Mutating a nanobody against ribosomal RNA small subunit methyltransferase I

The chemical problem at this site was that greasy and charged groups sat side by side. The target, ribosomal RNA small subunit methyltransferase I, presented leucines, isoleucines and phenylalanines among lysines, an arginine and several acidic residues, spread over helices, loops and strands. A binder on such a surface has to cover the nonpolar parts without stripping water from polar groups for which it offers no partner.

Target sequence: MLYVVATPIGNLEDITLRAIRVLKEVDYVFAEDTRVTKKLLSHLGINTTVYRYDEHSKHHQIENVLNLLKDGKSVALTTDAGTPCISDPGYELVDAVLKAEISVIPIPGASAMTTAASVAGISCRRLAFEGFLPKKKGRQTLLKQLKDDERTIIFFESPHRIVKTLEDIEQYMGVKYVVIVREITKIYEEIIRGTTTEVIQRLIEKPIKGEIVLLIKGKDELLEEEKGRKNKYSQFSKVGDNSSEYDEDDDEDDYYDDCEEEEE

Starting nanobody: EVQLAESGGGLVEPGGSLRLSCAASGRLSDFLSVGWGRQAPGKQRELVATIYSSGNTDYVDSVKGRFTISRDNAKNTVYLQMNSLKPEDTAVYYCNADRLGFIGRDPESWGQGTQVTVSS

All structures and binding outcomes here came from computational prediction, and none was measured in an assay. Residues are numbered sequentially along each chain, not by an antibody scheme. Each mutant was made from the best design so far, called the parent, and compared with it.

1. Swapped into the parent, L32F in CDR1 severely impaired predicted binding. The binder's Leu32 had nestled among target Leu12, Lys39, Leu40 and His43, all on helices. With phenylalanine there, the nanobody could not be placed reliably, so there were no new contacts to read. A reasonable inference is that a rigid aromatic ring, although hydrophobic, was the wrong size or shape for this recess.

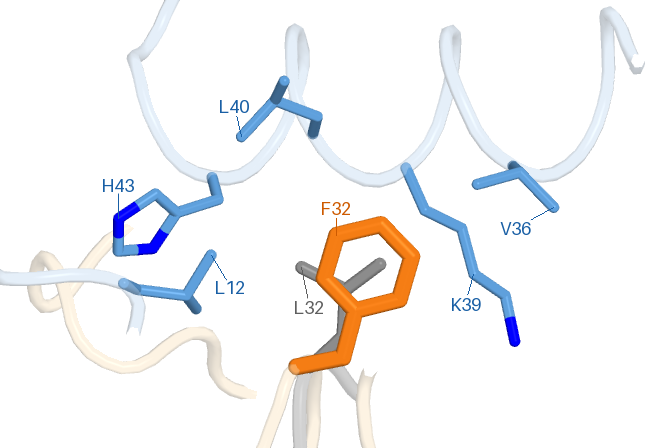
L32F beside target Leu12, Lys39, Leu40 and His43, with the old side chain in gray, the new one in orange and target residues in blue. Dashes in these pictures mark polar contacts in a single prediction; the text follows the consensus of the predictions, so the two can differ.

2. The effect of L32T on modelled target engagement was a plain reduction. Threonine kept the contact with target Lys39 but lost Leu12, Leu40 and His43. Elsewhere, binder Ser53 gained a hydrogen bond to target His43, and binder Leu100 reached target Ile9. Those gains apparently did not pay for putting a shorter, partly polar side chain against a nonpolar patch.

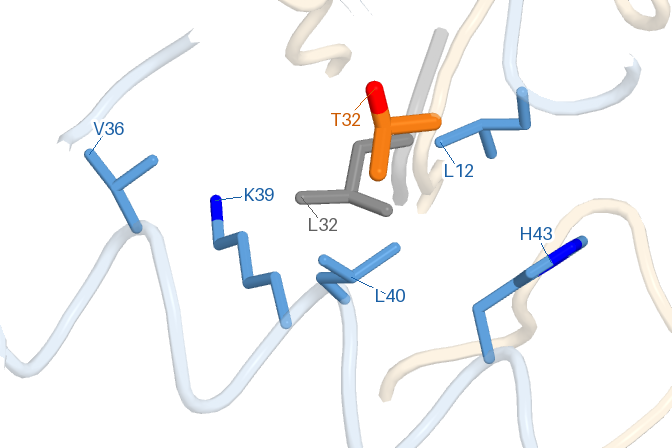
L32T with target Leu12, Val36, Lys39, Leu40 and His43.

3. Following G101R in CDR3, predicted binding was essentially unaltered. Gly101 had only grazed target Ile9, Ala81, Lys186 and Glu211, whereas arginine lay against Glu211. Binder Asp106 no longer sat near that glutamate's like charge, but binder Arg99 lost its salt bridge to target Glu183, and binder Leu100 its backbone hydrogen bond to target Lys186. Gains and losses may have cancelled, and the mutation was not kept.

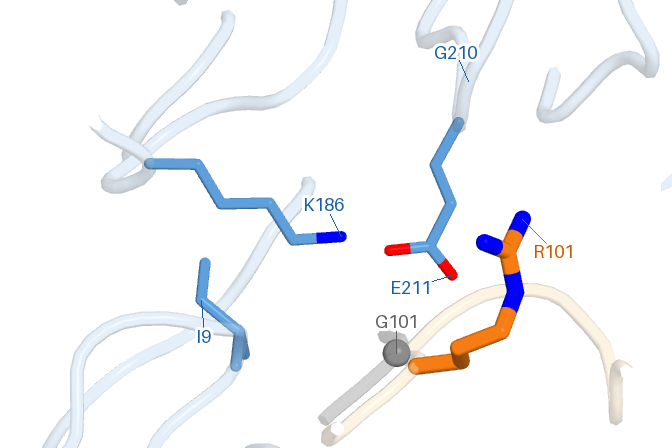
G101R with target Ile9, Lys186, Gly210 and Glu211.

4. Introduced into CDR2 of the parent, S54T greatly weakened computed binding. Ser54 had rested against target His43, hydrogen bonding to it through the binder's backbone while the serine hydroxyl bonded to the histidine's backbone. The mutant gave no dependable bound structure. Threonine retains a hydroxyl, so its extra methyl group may have crowded the contact or turned the hydroxyl away.

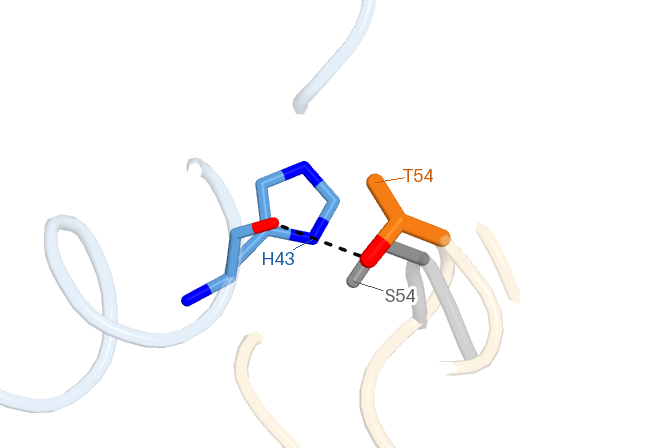
S54T next to target His43.

5. The effect of S29M in CDR1 was a large drop in predicted engagement. Ser29 had made no consistent contact with the target, and the mutant's position on the target was uncertain, so contacts did not explain this result. One possibility is that the small polar residue helped CDR1 hold its shape.

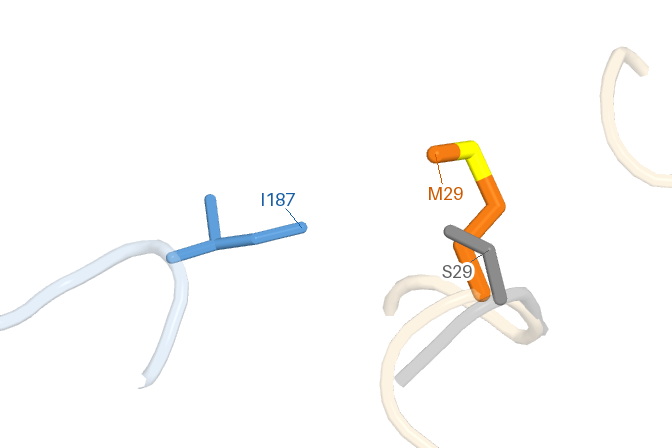
S29M near target Ile187, with the mutant laid onto the parent's pose.

6. Following S54N, modelled binding was sharply reduced. No trustworthy complex emerged to replace the one in which binder Ser54 hydrogen bonded with target His43. Asparagine can both donate and accept hydrogen bonds, but its polar atoms sit farther from the backbone. Together with the threonine result, this suggested that polarity was not enough without serine's compact geometry.

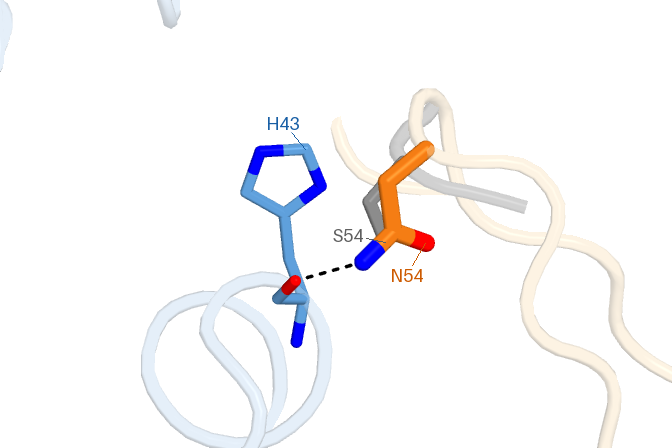
S54N next to target His43.

7. Placed in the parent's CDR2, S53F badly impaired predicted binding. Ser53 had only brushed target Leu12 and His43, and the phenylalanine mutant had no well-defined docking. Light contact need not mean spare room: a large ring here may have pushed the neighbouring binder residues Tyr52 and Ser54 off the target helix.

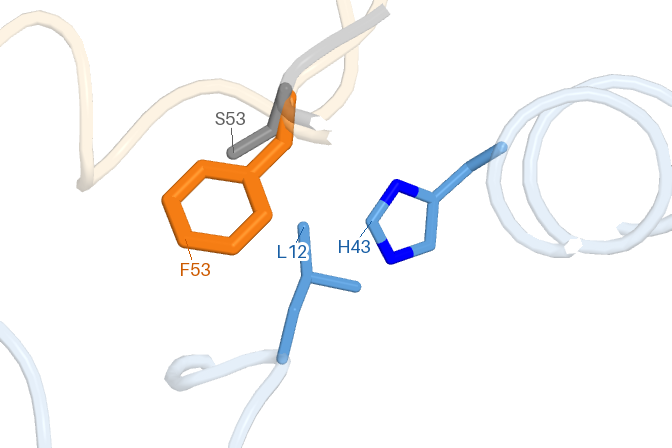
S53F with target Leu12 and His43.

8. The combined effect of L32G+D98Y on computed engagement was a steep fall. Glycine removed the CDR1 side chain that had met target Leu12, Lys39, Leu40 and His43, while tyrosine removed the CDR3 carboxylate that had paired with target Lys39. The complex could not be modelled with confidence. Earlier mutants made the loss of Leu32 a natural suspect, but this pair could not separate the two mutations.

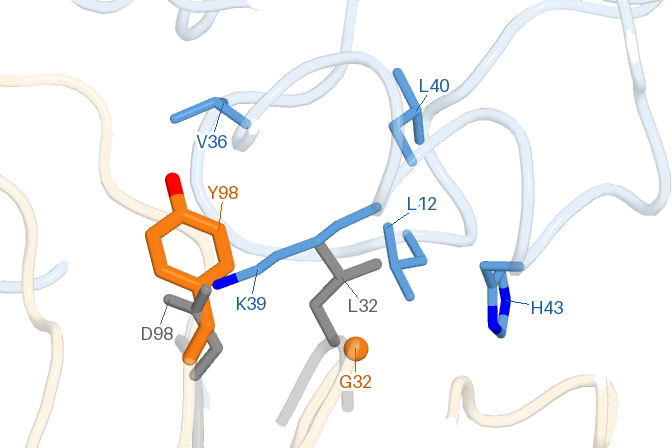
L32G+D98Y with target Leu12, Val36, Lys39, Leu40 and His43.

9. Following F31L+D98Y, predicted binding was enhanced, and this mutant became the parent. Binder position 31 in CDR1 only skimmed target Leu12, before and after. At position 98, tyrosine gave up the aspartate's salt bridge to target Lys39 and lay against both Lys39 and Arg35, whose long aliphatic stems can suit an aromatic ring. Binder Asp106 gained a salt bridge to target Arg35 and left the vicinity of target Glu211, binder Pro107 met target Val36, and binder Glu108 lost its salt bridge to target Lys39. The visible changes were in CDR3, but neither mutation was tested alone, so the credit belonged to the pair.

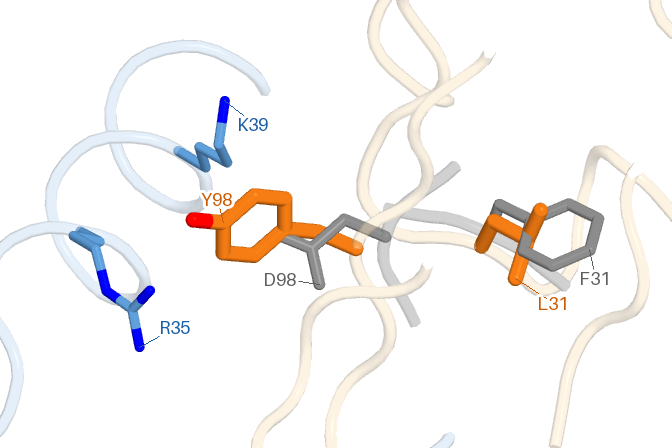
F31L+D98Y with target Arg35 and Lys39.

10. Swapped into this new parent, S54A strongly impaired modelled binding. Alanine still touched target His43 and kept the hydrogen bond made by the binder's backbone. The hydroxyl's bond to the His43 backbone was gone, however, and binder Asn56 also lost its bond to that backbone. With threonine, asparagine and alanine all faring poorly, the position seemed to need both a hydroxyl and a small, unbranched side chain.

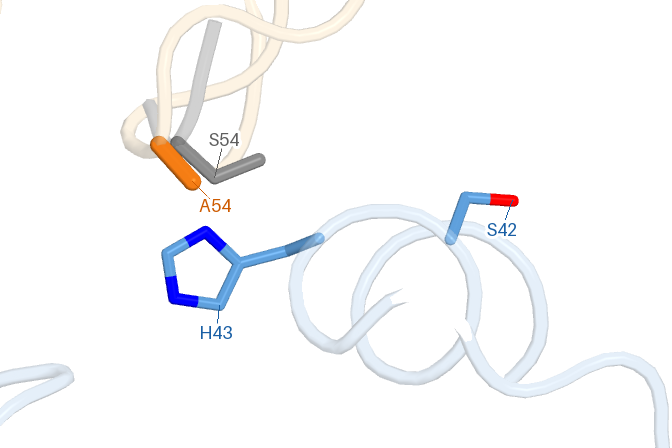
S54A with target Ser42 and His43.

11. The effect of P107R in CDR3 on predicted engagement was an improvement, and it was carried forward with F31L+D98Y. Proline had rested on target Val36, whereas arginine formed a salt bridge with Asp80 in a target loop. Binder Asp106 lost its salt bridge to target Arg35 in the exchange. The long cationic side chain probably helped by reaching a carboxylate that proline could not, although freeing the backbone from proline's ring may also have contributed.

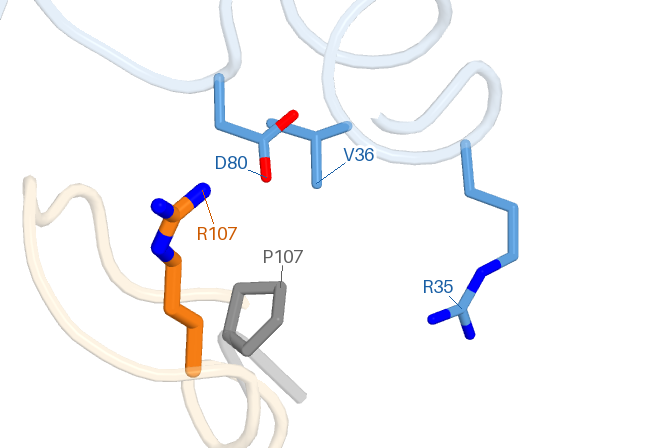
P107R with target Arg35, Val36 and Asp80.

12. Following Y52N+L100D, computed binding was greatly reduced. Tyr52 in CDR2 had covered target Lys39, Ser42 and His43. Leu100 in CDR3 had sat against target Pro8, Gly10 and Leu12, with its backbone bonded to target Lys186. The mutant had no reliable binding mode. Both mutations removed packing surface, and one put a charge at a nonpolar contact, so either or both could have been responsible.

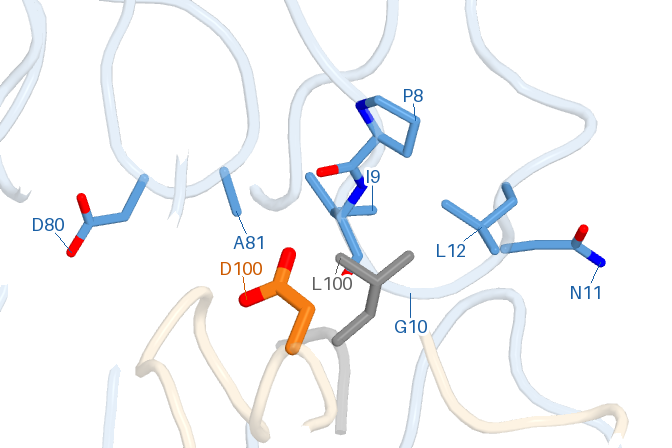
L100D near target Pro8, Gly10, Leu12 and Asp80, with the mutant laid onto the parent's pose.

13. Built into the parent, L32I+N56I impaired predicted binding. Ile32 kept target Leu12, Lys39 and Leu40 but no longer reached His43. In CDR2, Asn56 had hydrogen bonded to the backbone of target Ser42 and His43, while isoleucine made only glancing contact with those residues and Gly45. Binder Arg27 picked up target Tyr188. The missing hydrogen bonds offered a plausible cause, but the altered branching at position 32 could have mattered too.

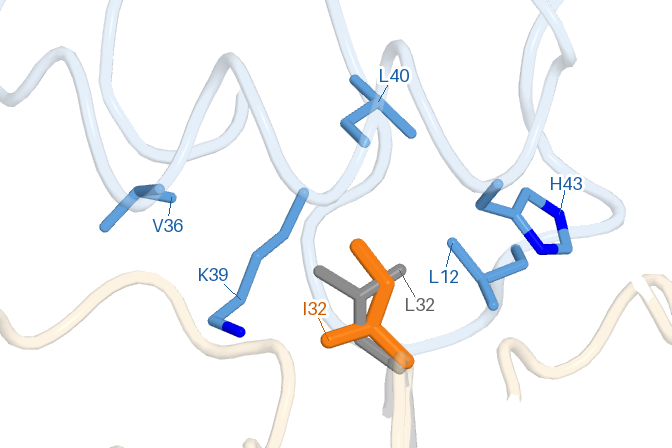
L32I with target Leu12, Val36, Lys39, Leu40 and His43.

14. The effect of L100E on modelled engagement was a large reduction. Glutamate stayed against target Gly10 and Leu12 and kept the backbone hydrogen bond to target Lys186, but it lost Pro8. The salt bridge between binder Arg107 and target Asp80 also disappeared. Removing water from a carboxylate with no positive partner is costly, which probably explained the loss and would also fit the earlier mutant containing L100D.

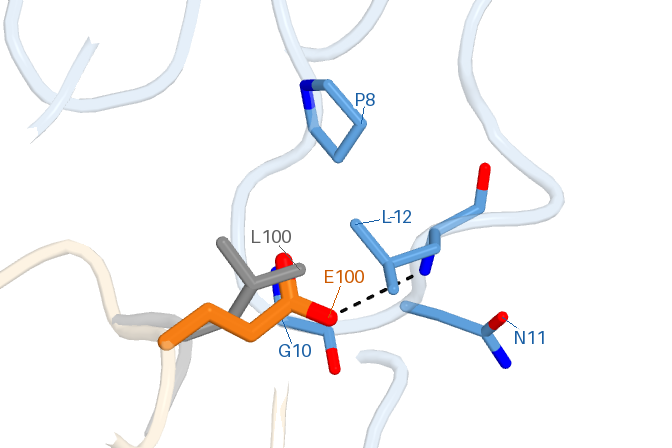
L100E with target Pro8, Gly10, Asn11 and Leu12.

15. Following R27Y+D58H, predicted binding was reduced. In CDR1, Tyr27 retained the arginine's contact with target Ile187 and added Tyr188. In CDR2, Asp58 had lightly touched target Ser42, and histidine made no lasting contact. Binder Arg99 also came to rest against target Lys186. The added packing brought no net benefit, and the contacts revealed neither why nor which mutation was at fault.

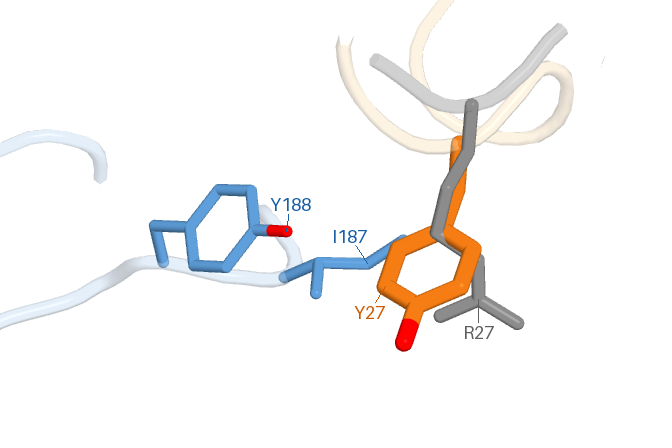
R27Y with target Ile187 and Tyr188.

16. Swapped into the parent that now carried F31L+D98Y+P107R, L32T again impaired computed binding. This time threonine touched target Leu12 as well as Lys39, but it still missed Leu40 and His43. The hydrogen bond from binder Ser53 to target His43 reappeared. The same outcome in two backgrounds strengthened the inference that leucine's fuller fit was worth more than that bond.

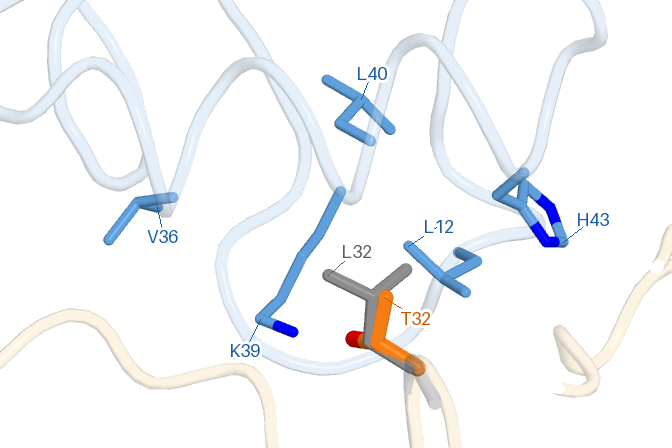
L32T among target Leu12, Val36, Lys39, Leu40 and His43.

17. The effect of N56V on predicted engagement was a severe loss. Valine could not replace the asparagine's hydrogen bonds to the backbone of target Ser42 and His43, and it scarcely reached either residue. As a single mutation, it pointed to the amide as important, in line with the earlier loss for L32I+N56I. The contacts did not explain why that double mutant suffered less.

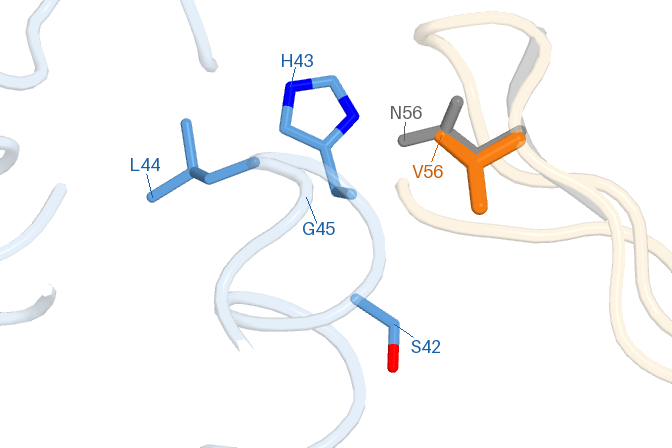
N56V with target Ser42, His43, Leu44 and Gly45.

The best design overall was mutant 11, carrying F31L+D98Y+P107R. Its predicted binding was far better than that of the starting nanobody, although confidence in the modelled interface was only moderate.

Final sequence: EVQLAESGGGLVEPGGSLRLSCAASGRLSDLLSVGWGRQAPGKQRELVATIYSSGNTDYVDSVKGRFTISRDNAKNTVYLQMNSLKPEDTAVYYCNAYRLGFIGRDRESWGQGTQVTVSS

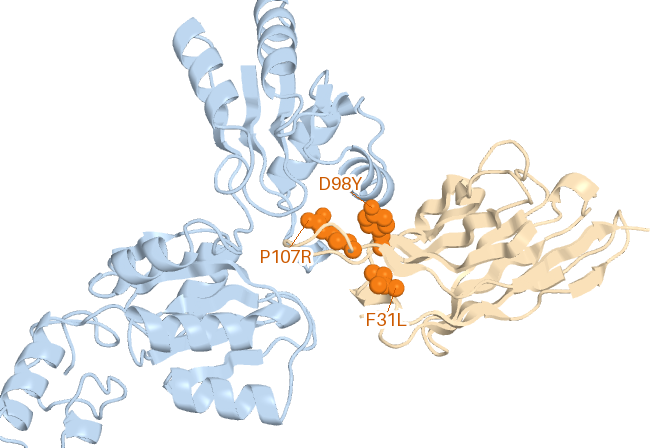
The whole final complex, with the target in pale blue, the binder in pale orange and the side chains changed by F31L+D98Y+P107R as orange spheres.

For anyone designing against this site, the predictions favored a close fit around the target helix bearing Lys39 to His43. On the binder, that meant leucine at 32 to fill the nonpolar recess, and serine at 54 and asparagine at 56 to hydrogen bond with the target backbone. Binder Tyr52 lay along the same helix, though it was never changed alone.

In CDR3, the predictions favored nonpolar leucine at 100 against target Pro8, Gly10 and Leu12, and arginine at 107 to reach target Asp80. Tyrosine at 98, which ended up against target Val36 and Lys39, was favored in combination with binder Leu31. Binder Phe102 and Ile103 covered a hydrophobic patch including target Ile9, Phe132, Phe156, Ile184 and Val213, with their backbones bonded to target Glu211, while binder Arg99 paired with target Glu183. These last binder positions were never mutated, so their importance rested on the modelled structure alone.

The binder changes that the predictions disfavored were phenylalanine or threonine at 32, a bulky ring at 53, even close relatives of serine at 54, branched hydrophobic residues at 56, negative charge at 100, and methionine at the seemingly idle position 29. Overall, they favored preserving the snug leucine contacts and the CDR2 hydrogen bonds while adding packing and charge pairing from CDR3.